A surface that mixes acidic and hydrophobic side chains asks two things of a binder: it must cover the nonpolar atoms, and it must leave the neighbouring carboxylates either water or a polar partner. The site considered here, on the bacterial ATP-dependent Clp protease adaptor protein ClpS, posed that problem, with aspartates and glutamates set among isoleucines and a tyrosine on its helices. Every structure and binding outcome below came from computation rather than experiment.

The target sequence was: MSTREKTSEDLLVDEKLVSQKEIVLYNDDVNTFDHVIETLIYACEHTPEQAEQCSLIVHYNGKCTVKTGPYNDLKPRCTMLLDAGLNAEII

The starting binder, a nanobody (VHH), was: QLQLVESGGGLVQAGGSMRLSCAASRNIKNPRMGWHRQAPGKQRELVAKIFGEWLKYADSVKGRFTISRDNTKNTVYLQMNSLKVEDTAVYYCAAFDFREREEYWGQGTQVTVSS

Here is the predicted structure of the unmutated complex.
């Protein structure tokens, strides 16, 4: 019996490839908590709750993934974060 | 240049209500708008701000003041209820433009709460 084993494992591989890029925000000693929250809402379209949570994670853990998606969606968002004086990159 | 014009200030008895308005001279895309106040001899302090669905209030005004915005008129409001003498201050409207990274301030409106 020839099964379609490819389908299950291919979906797992394809899912990894589809969630391809991340914007990571890093902690800094310069920007206020409110500034980070406002910028995340603006640039990454976070809800207030998401932005507050990410800001706490960045503060305590040093970094937080703030958005995932294809590069062409993330690039302008990352640029907005950098223009606001935050430390972010796409990985 | 963006101008912010406050209105609605004046004299009110303690326990009363007052509504402040702040109109922006042009549209700003996705601005953070807010109200600050400065009592005599004190530093300017945040009263309330609004950015999209994010609202923030000073602890001293929570439950008494409400900030709201009318995007069609580029106007932000501060509804002040249960006013106290310590709410007496000059109230300033502020707006932040994320695209220009500019903060704009109005000239202020006096609110005086008498006992």
């Amino acid at each position: 019996m020839s099964t379609r084993e490819k389908t299950s494992e291919d979906l797992l591989v394809d899912e990894k490839l589809v969630s391809q890029k991340e914007i990571v925000l890093y902690n800094d000693d310069v920007n206020t908590f409110d500034h980070v929250i406002e910028t995340l809402i603006y640039a990454c379209e976070h809800t207030p709750e998401q932005a507050e949570q990410c800001s706490l994670i960045v503060h305590y853990n040093g970094k937080c993934t703030v958005k995932t998606g294809p590069y062409n969606d993330l690039k302008p968002r990352c640029t907005m974060l950098l223009d606001a004086g935050l430390n972010a990159e796409i990985i | 240049q963006l101008q912010l014009v406050e209105s609605g200030g004046g004299l009110v008895q303690a326990g009363g209500s007052m509504r402040l308005s702040c109109a922006a001279s042009r549209n700003i895309k996705n601005p953070r708008m807010g109200w600050h106040r400065q009592a005599p001899g004190k530093q300017r302090e945040l009263v309330a701000k609004i950015f999209g669905e994010w609202l923030k209030y000073a602890d001293s005004v929570k439950g008494r003041f409400t900030i709201s915005r009318d995007n069609t008129k580029n106007t932000v409001y501060l509804q002040m209820n249960s006013l106290k003498v310590e709410d007496t201050a000059v109230y300033y409207c502020a707006a932040f433009d994320f695209r220009e990274r500019e903060e704009y301030w109005g000239q202020g409106t006096q609110v005086t709460v008498s006992s």

Residues are numbered sequentially along each chain, not by an antibody convention. In the starting model, the binder's CDR1 loop supplied Arg32, which formed a salt bridge with target Glu38. In CDR2, Lys49 paired with target Asp34 and Glu38, Lys56 paired with Asp34, and Phe51 and Trp54 lay against the helical surface. In CDR3, Phe98 met target Glu38 and Tyr42, while Arg101 reached target Asp83 and Ala84. Each candidate was made from the running best and compared with it, and all edits were to the binder.

In our computational screen, Arg32→Ser + Phe98→Met was predicted to strengthen binding. Ser32 replaced the salt bridge to target Glu38 with a hydrogen bond, and Met98 kept the ring's contacts with target Glu38 and Tyr42. Binder Arg101 lost its hydrogen bond to the backbone of target Asp83. A flexible methionine may have fitted more easily than a rigid ring, but this pair could not apportion the credit. Both edits were carried forward.

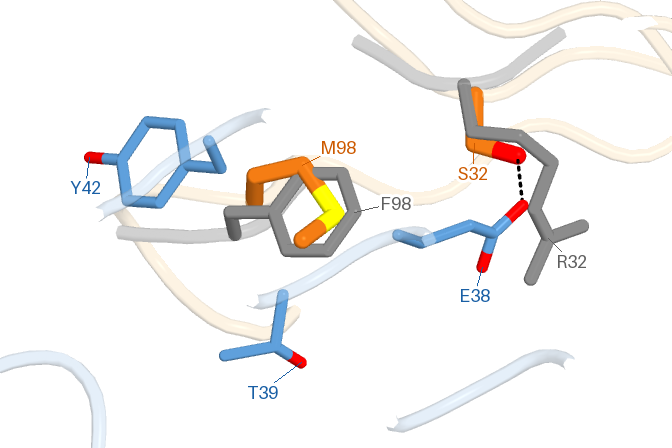
Arg32→Ser + Phe98→Met beside target Glu38, Thr39 and Tyr42, with old side chains in gray, new ones in orange and target residues in blue. Each close-up shows one of several predicted models, with close polar atoms joined by dashes; the text counts only contacts that most of the models share.

The way I see it, Met98→Gly was a large loss for predicted binding. Met98 had rested against target Glu38 and Tyr42, and with glycine there the binder could not be placed reliably. Glycine removes the side chain and loosens the backbone, either of which might have unsettled CDR3. Methionine stayed.

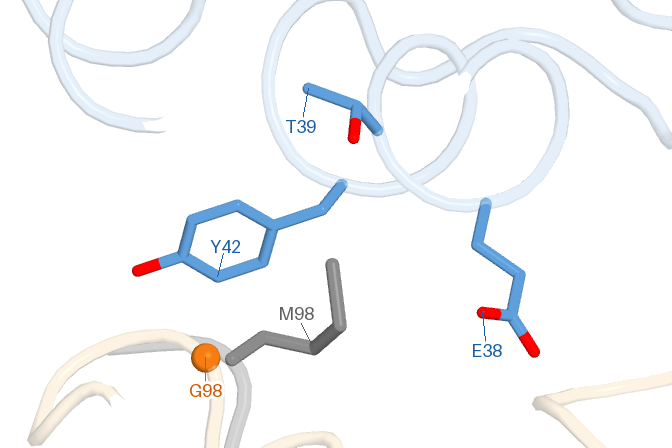
Met98→Gly laid onto the earlier design's pose, with target Glu38, Thr39 and Tyr42.

In silico, Glu53→Val + Met98→Tyr was expected to lower affinity sharply. Binder Glu53 had touched target Pro48, while Met98 lay on target Glu38 and Tyr42. No dependable complex emerged, so there were no new contacts to read. Valine's branching could have strained CDR2, or tyrosine's ring could have crowded the helix; neither edit was kept.

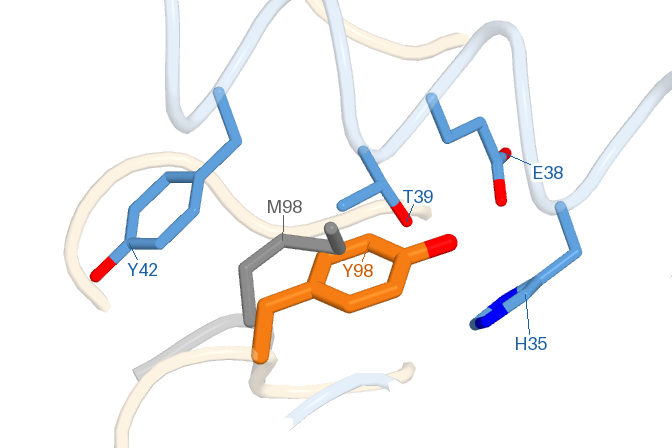
Met98→Tyr laid onto the earlier pose, near target His35, Glu38, Thr39 and Tyr42.

The next candidate, Met98→Tyr + Arg101→Ala, was predicted to weaken binding greatly. Besides replacing the methionine, it cut back the arginine that had leaned on target Ala84, and the binder's position became uncertain. Tyrosine at 98 was common to this candidate and the previous one, which made it a suspect, although a second edit accompanied it each time.

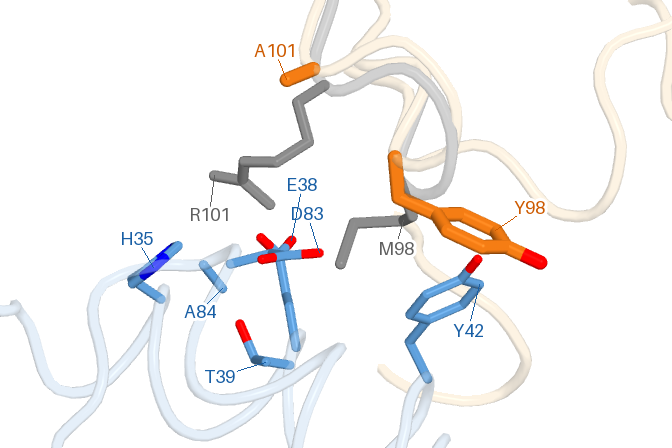
Met98→Tyr + Arg101→Ala overlaid on the earlier pose, with target Glu38, Tyr42, Asp83 and Ala84 among the residues drawn.

As I read it, Phe51→Gln was a heavy loss for modelled binding. The phenyl ring had covered target Glu38, Ile41 and Tyr42, whereas the glutamine met target Tyr26 in a different binding arrangement. A polar amide is a poor substitute for a broad hydrophobic face, so the ring had probably helped hold the binder in register. Phe51 was retained.

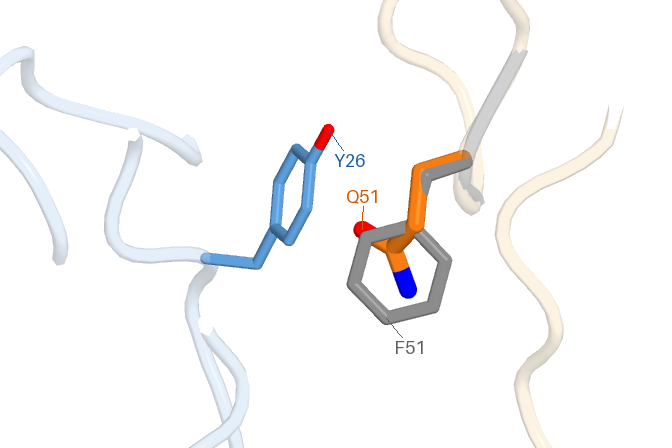
Phe51→Gln near target Tyr26, with the old binder laid onto the new pose.

By calculation, Trp54→Tyr + Met98→Tyr was expected to reduce affinity severely. Binder Trp54 had spanned target Asp34, Ile37, Glu38, Ile41 and Pro48 while hydrogen-bonding to Glu52. The candidate had no trustworthy placement. Tyrosine is smaller than tryptophan and holds its hydrogen-bond donor elsewhere, but with Tyr98 present again, the loss could not be assigned to position 54.

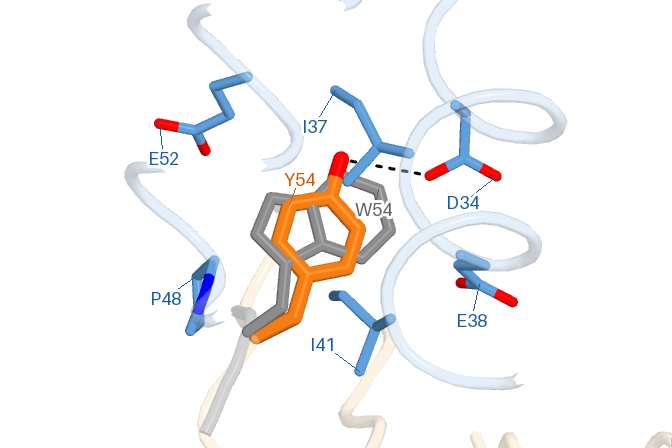
Trp54→Tyr among target Asp34, Ile37, Glu38, Ile41, Pro48 and Glu52.

In the screen, Arg99→Phe was predicted to weaken binding. Arg99 had only grazed target Tyr42; Phe99 settled against it, and binder Met98 gained a contact with target Thr39. These added contacts did not explain the decline. Losing a positive charge near an acidic surface was one possible cost, a reminder that more contact need not mean a better interface. Arg99 stayed.

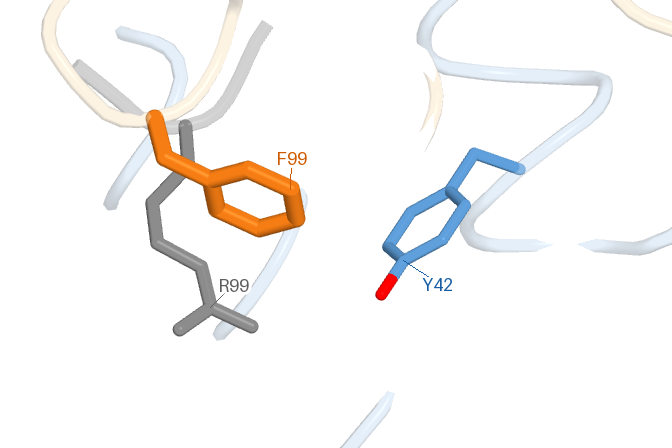
Arg99→Phe beside target Tyr42, with the old binder laid onto the new pose.

To my eye, Trp54→Met was a major loss for predicted binding. With this position edited alone, the model could no longer settle on a complex. Methionine is hydrophobic, but it lacks both the flat indole that had stretched from target Asp34 to Pro48 and the ring NH that could donate to target Glu52. Hydrophobicity by itself appeared insufficient.

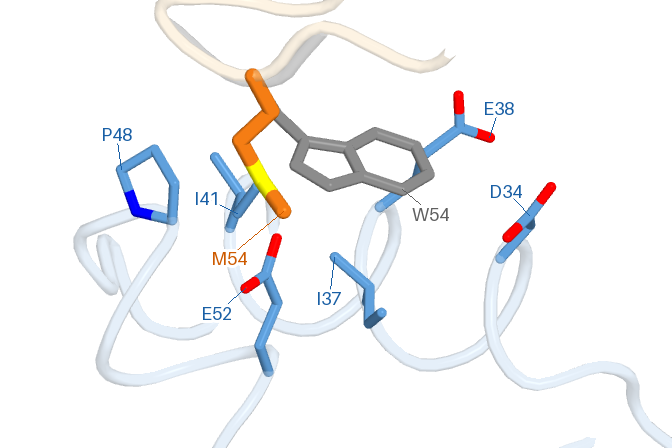
Trp54→Met laid onto the earlier pose, with target Asp34, Ile37, Glu38, Ile41, Pro48 and Glu52.

In silico, Trp54→Leu was expected to lower affinity steeply. Leucine would seem a natural partner for target Ile37 and Ile41, yet no reliable binding geometry was found. Its compact, branched side chain presumably covered too little of the patch, and it offered no hydrogen bond to target Glu52.

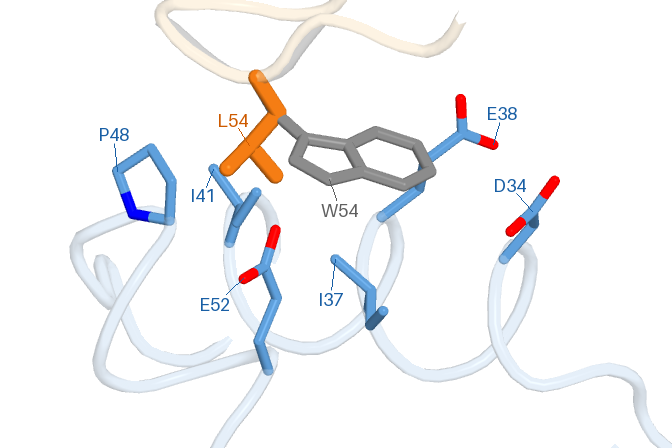
Trp54→Leu overlaid on the earlier pose, near target residues including Ile37, Ile41 and Glu52.

Our screen predicted that Trp54→Ser would weaken binding greatly. Serine can donate a hydrogen bond, but its hydroxyl sits close to the backbone, probably too far from target Glu52, and it would leave the target's isoleucines largely uncovered. That reasoning rested on the old contacts, since the candidate's own placement was doubtful.

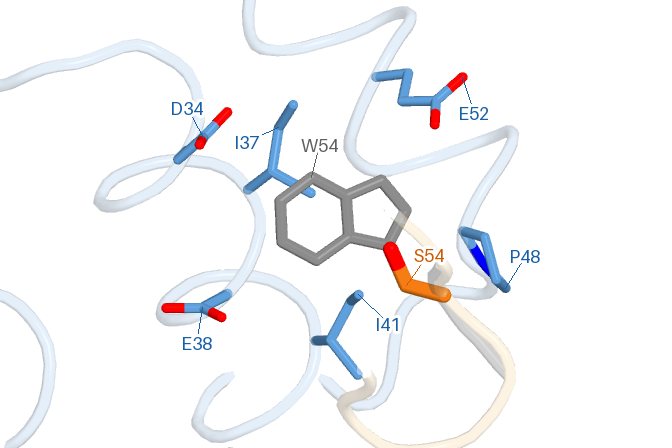
Trp54→Ser laid onto the earlier pose, facing target residues including Ile37, Ile41, Pro48 and Glu52.

The way I see it, Glu53→Leu + Arg101→Leu was a large loss for computed binding. The original side chains had touched target Pro48 and Ala84, respectively. Both partners are nonpolar, yet offering them leucines gave no convincing complex. The old contacts did not reveal why, or which edit mattered more, and the running best stood.

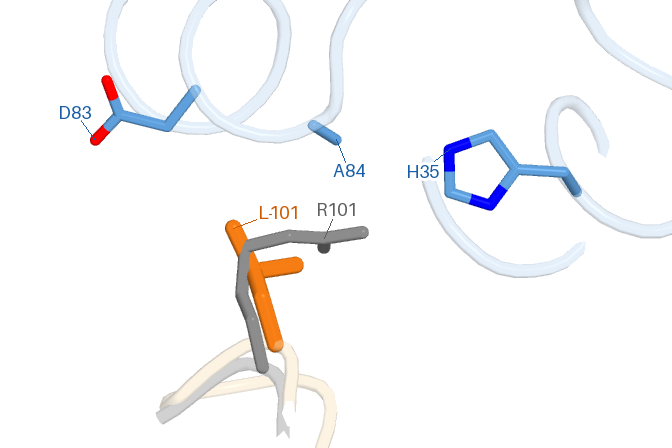
Arg101→Leu near target His35, Asp83 and Ala84.

On computed grounds, Lys56→Gln was expected to cut affinity sharply. Lys56 had lain against target Asp34 and formed a salt bridge with it; after the edit, the binder had no well-defined seat. Glutamine keeps polarity and much of the length but carries no charge, suggesting that the ion pair mattered even with binder Lys49 available to the same aspartate.

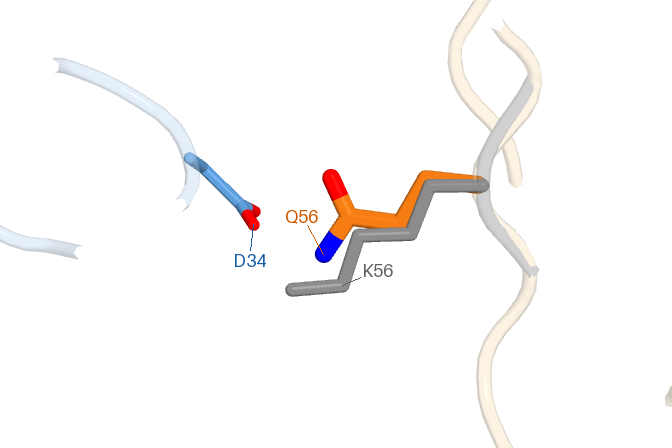
Lys56→Gln laid onto the earlier pose, beside target Asp34.

In our computational screen, Arg101→Gln was predicted to strengthen binding greatly. Gln101 kept the contact with target Ala84, and binder Met98 now reached target Thr39 as well. That extra contact had also appeared with Arg99→Phe, so it could hardly explain so large a gain alone. Perhaps a shorter, neutral but still polar side chain let CDR3 sit more comfortably. This candidate became the running best.

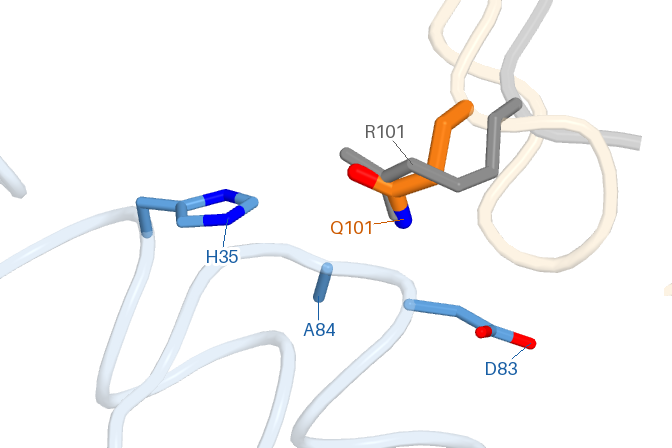
Arg101→Gln with target His35, Asp83 and Ala84.

I read Trp54→Thr as a severe loss for predicted binding. Threonine supplies a methyl and a hydroxyl, but probably had too little reach to replace the indole across target Ile37, Ile41 and Pro48 or at Glu52. Even with Gln101 in place, the model gave no credible arrangement, and tryptophan was kept.

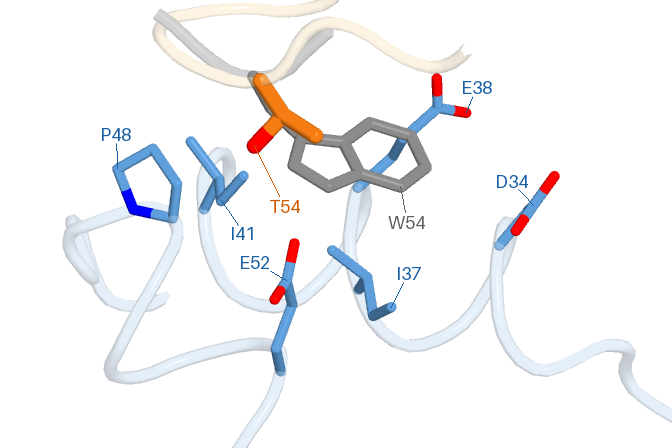
Trp54→Thr overlaid on the earlier pose, with target Asp34, Ile37, Glu38, Ile41, Pro48 and Glu52.

In silico, Ser32→Ala + Phe51→Asn was expected to lower affinity drastically. It removed the hydroxyl that had bonded to target Glu38 and the ring that had covered target Glu38, Ile41 and Tyr42, leaving the complex unresolved. The earlier glutamine at 51 suggested that losing the ring could have been enough, so the value of Ser32 remained open.

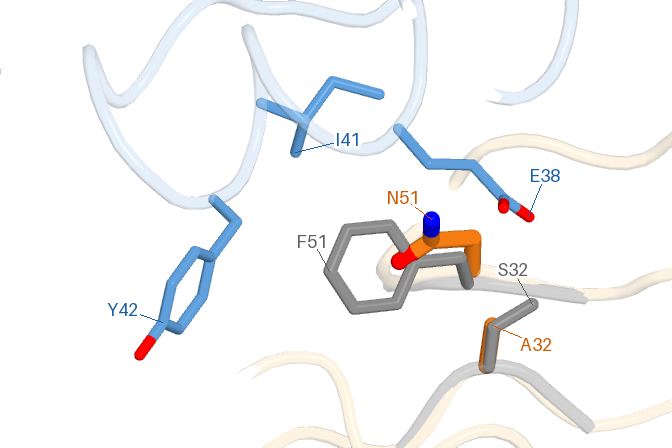
Ser32→Ala + Phe51→Asn laid onto the earlier pose, with target Glu38, Ile41 and Tyr42.

The candidate carrying Pro31→Ile was predicted to strengthen binding. Neither side chain at 31 made a persistent contact with the target. Elsewhere, binder Asn30 came to rest on target Tyr42 and binder Trp54 added packing against target Glu52, while binder Lys49 lost its salt bridge to target Glu38. Proline restricts the backbone, so replacing it may have let CDR1 adjust, an indirect effect. The edit was carried forward.

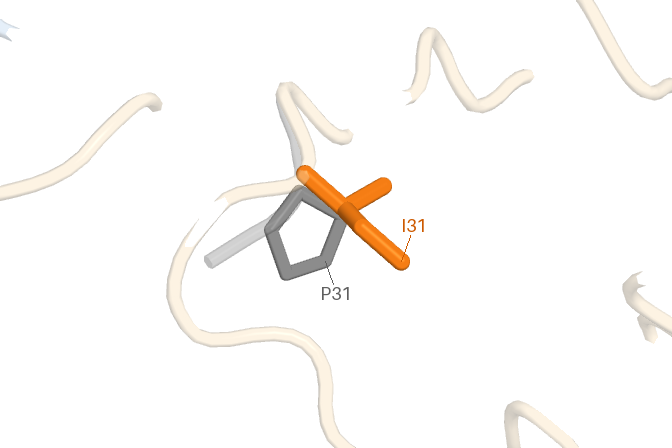
Pro31→Ile, with no target residue close enough to be drawn.

As I see it, Phe51→Lys + Trp54→His was a large loss for modelled binding. Both aromatic residues had contacted target Glu38 and Ile41, and without them the binder could not be positioned with confidence. Lysine might in principle pair with a glutamate, and histidine can donate a hydrogen bond, but these possibilities apparently did not make up for the lost nonpolar surface.

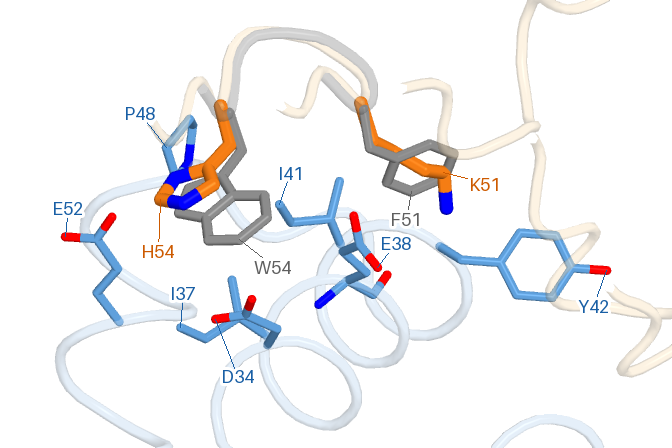
Phe51→Lys + Trp54→His laid onto the earlier pose, near target residues including Glu38, Ile41, Tyr42 and Glu52.

In silico, Met98→Phe was expected to lower affinity. Phenylalanine touched the same target residues as methionine, Glu38, Thr39 and Tyr42, while binder Arg99 gained contact with target Tyr42 and binder Gln101 with target Asp83. The contacts thus left the decline unexplained, though the flexible chain may simply have fitted better. By restoring the starting residue alone, this candidate showed that the model preferred methionine, at least in this background, and Met98 stayed.

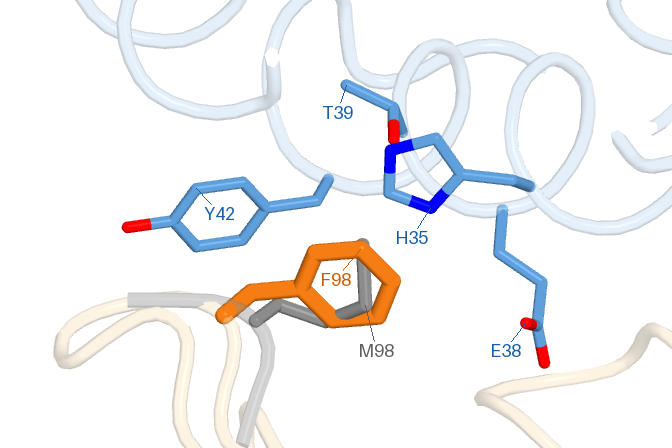
Met98→Phe beside target His35, Glu38, Thr39 and Tyr42.

The best design overall carried Pro31→Ile + Arg32→Ser + Phe98→Met + Arg101→Gln. It was predicted to bind far better than the start, with a confidently modelled interface.

Its sequence was: QLQLVESGGGLVQAGGSMRLSCAASRNIKNISMGWHRQAPGKQRELVAKIFGEWLKYADSVKGRFTISRDNTKNTVYLQMNSLKVEDTAVYYCAAFDMREQEEYWGQGTQVTVSS

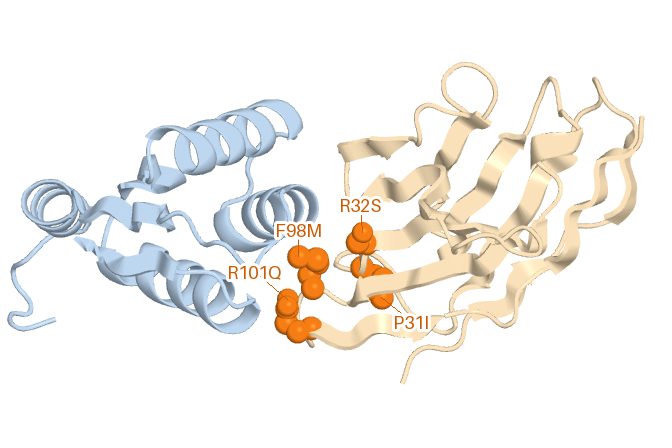
The whole final complex, with the target in pale blue, the binder in pale orange and the side chains that differ from the start as orange spheres.

Taken together, the predictions favored an aromatic centre in CDR2 with positive charge beside it. Binder Phe51 covered target Glu38, Ile41 and Tyr42, and binder Trp54 combined broad packing around target Ile37, Ile41 and Pro48 with a hydrogen bond to Glu52. Binder Lys49 and Lys56 both paired with target Asp34, although only Lys56 was tested.

Around that centre, the models preferred a flexible, hydrophobic methionine at binder position 98 against target Glu38, Thr39 and Tyr42, a neutral glutamine at 101 by target Ala84, and arginine over phenylalanine at 99. In CDR1 they favored isoleucine over proline at 31 and accommodated a small hydrogen-bonding serine at 32. Binder Asn30, Glu53 and Phe96 completed the interface at target Tyr42, His35 in the case of Phe96, and Pro48 in the case of Glu53, but none was edited alone.

The predictions argued against smaller side chains at 54, polar ones at 51, a neutral glutamine at 56 and glycine at 98. Tyrosine at 98 and aliphatic residues at 53 and 101 also fared badly, though only ever in paired edits. Extra aromatic bulk in CDR3 added contacts without improving predicted binding, so the favored binder kept its rings at 51 and 54, its lysines facing the aspartate, and flexible side chains at 98 and 101.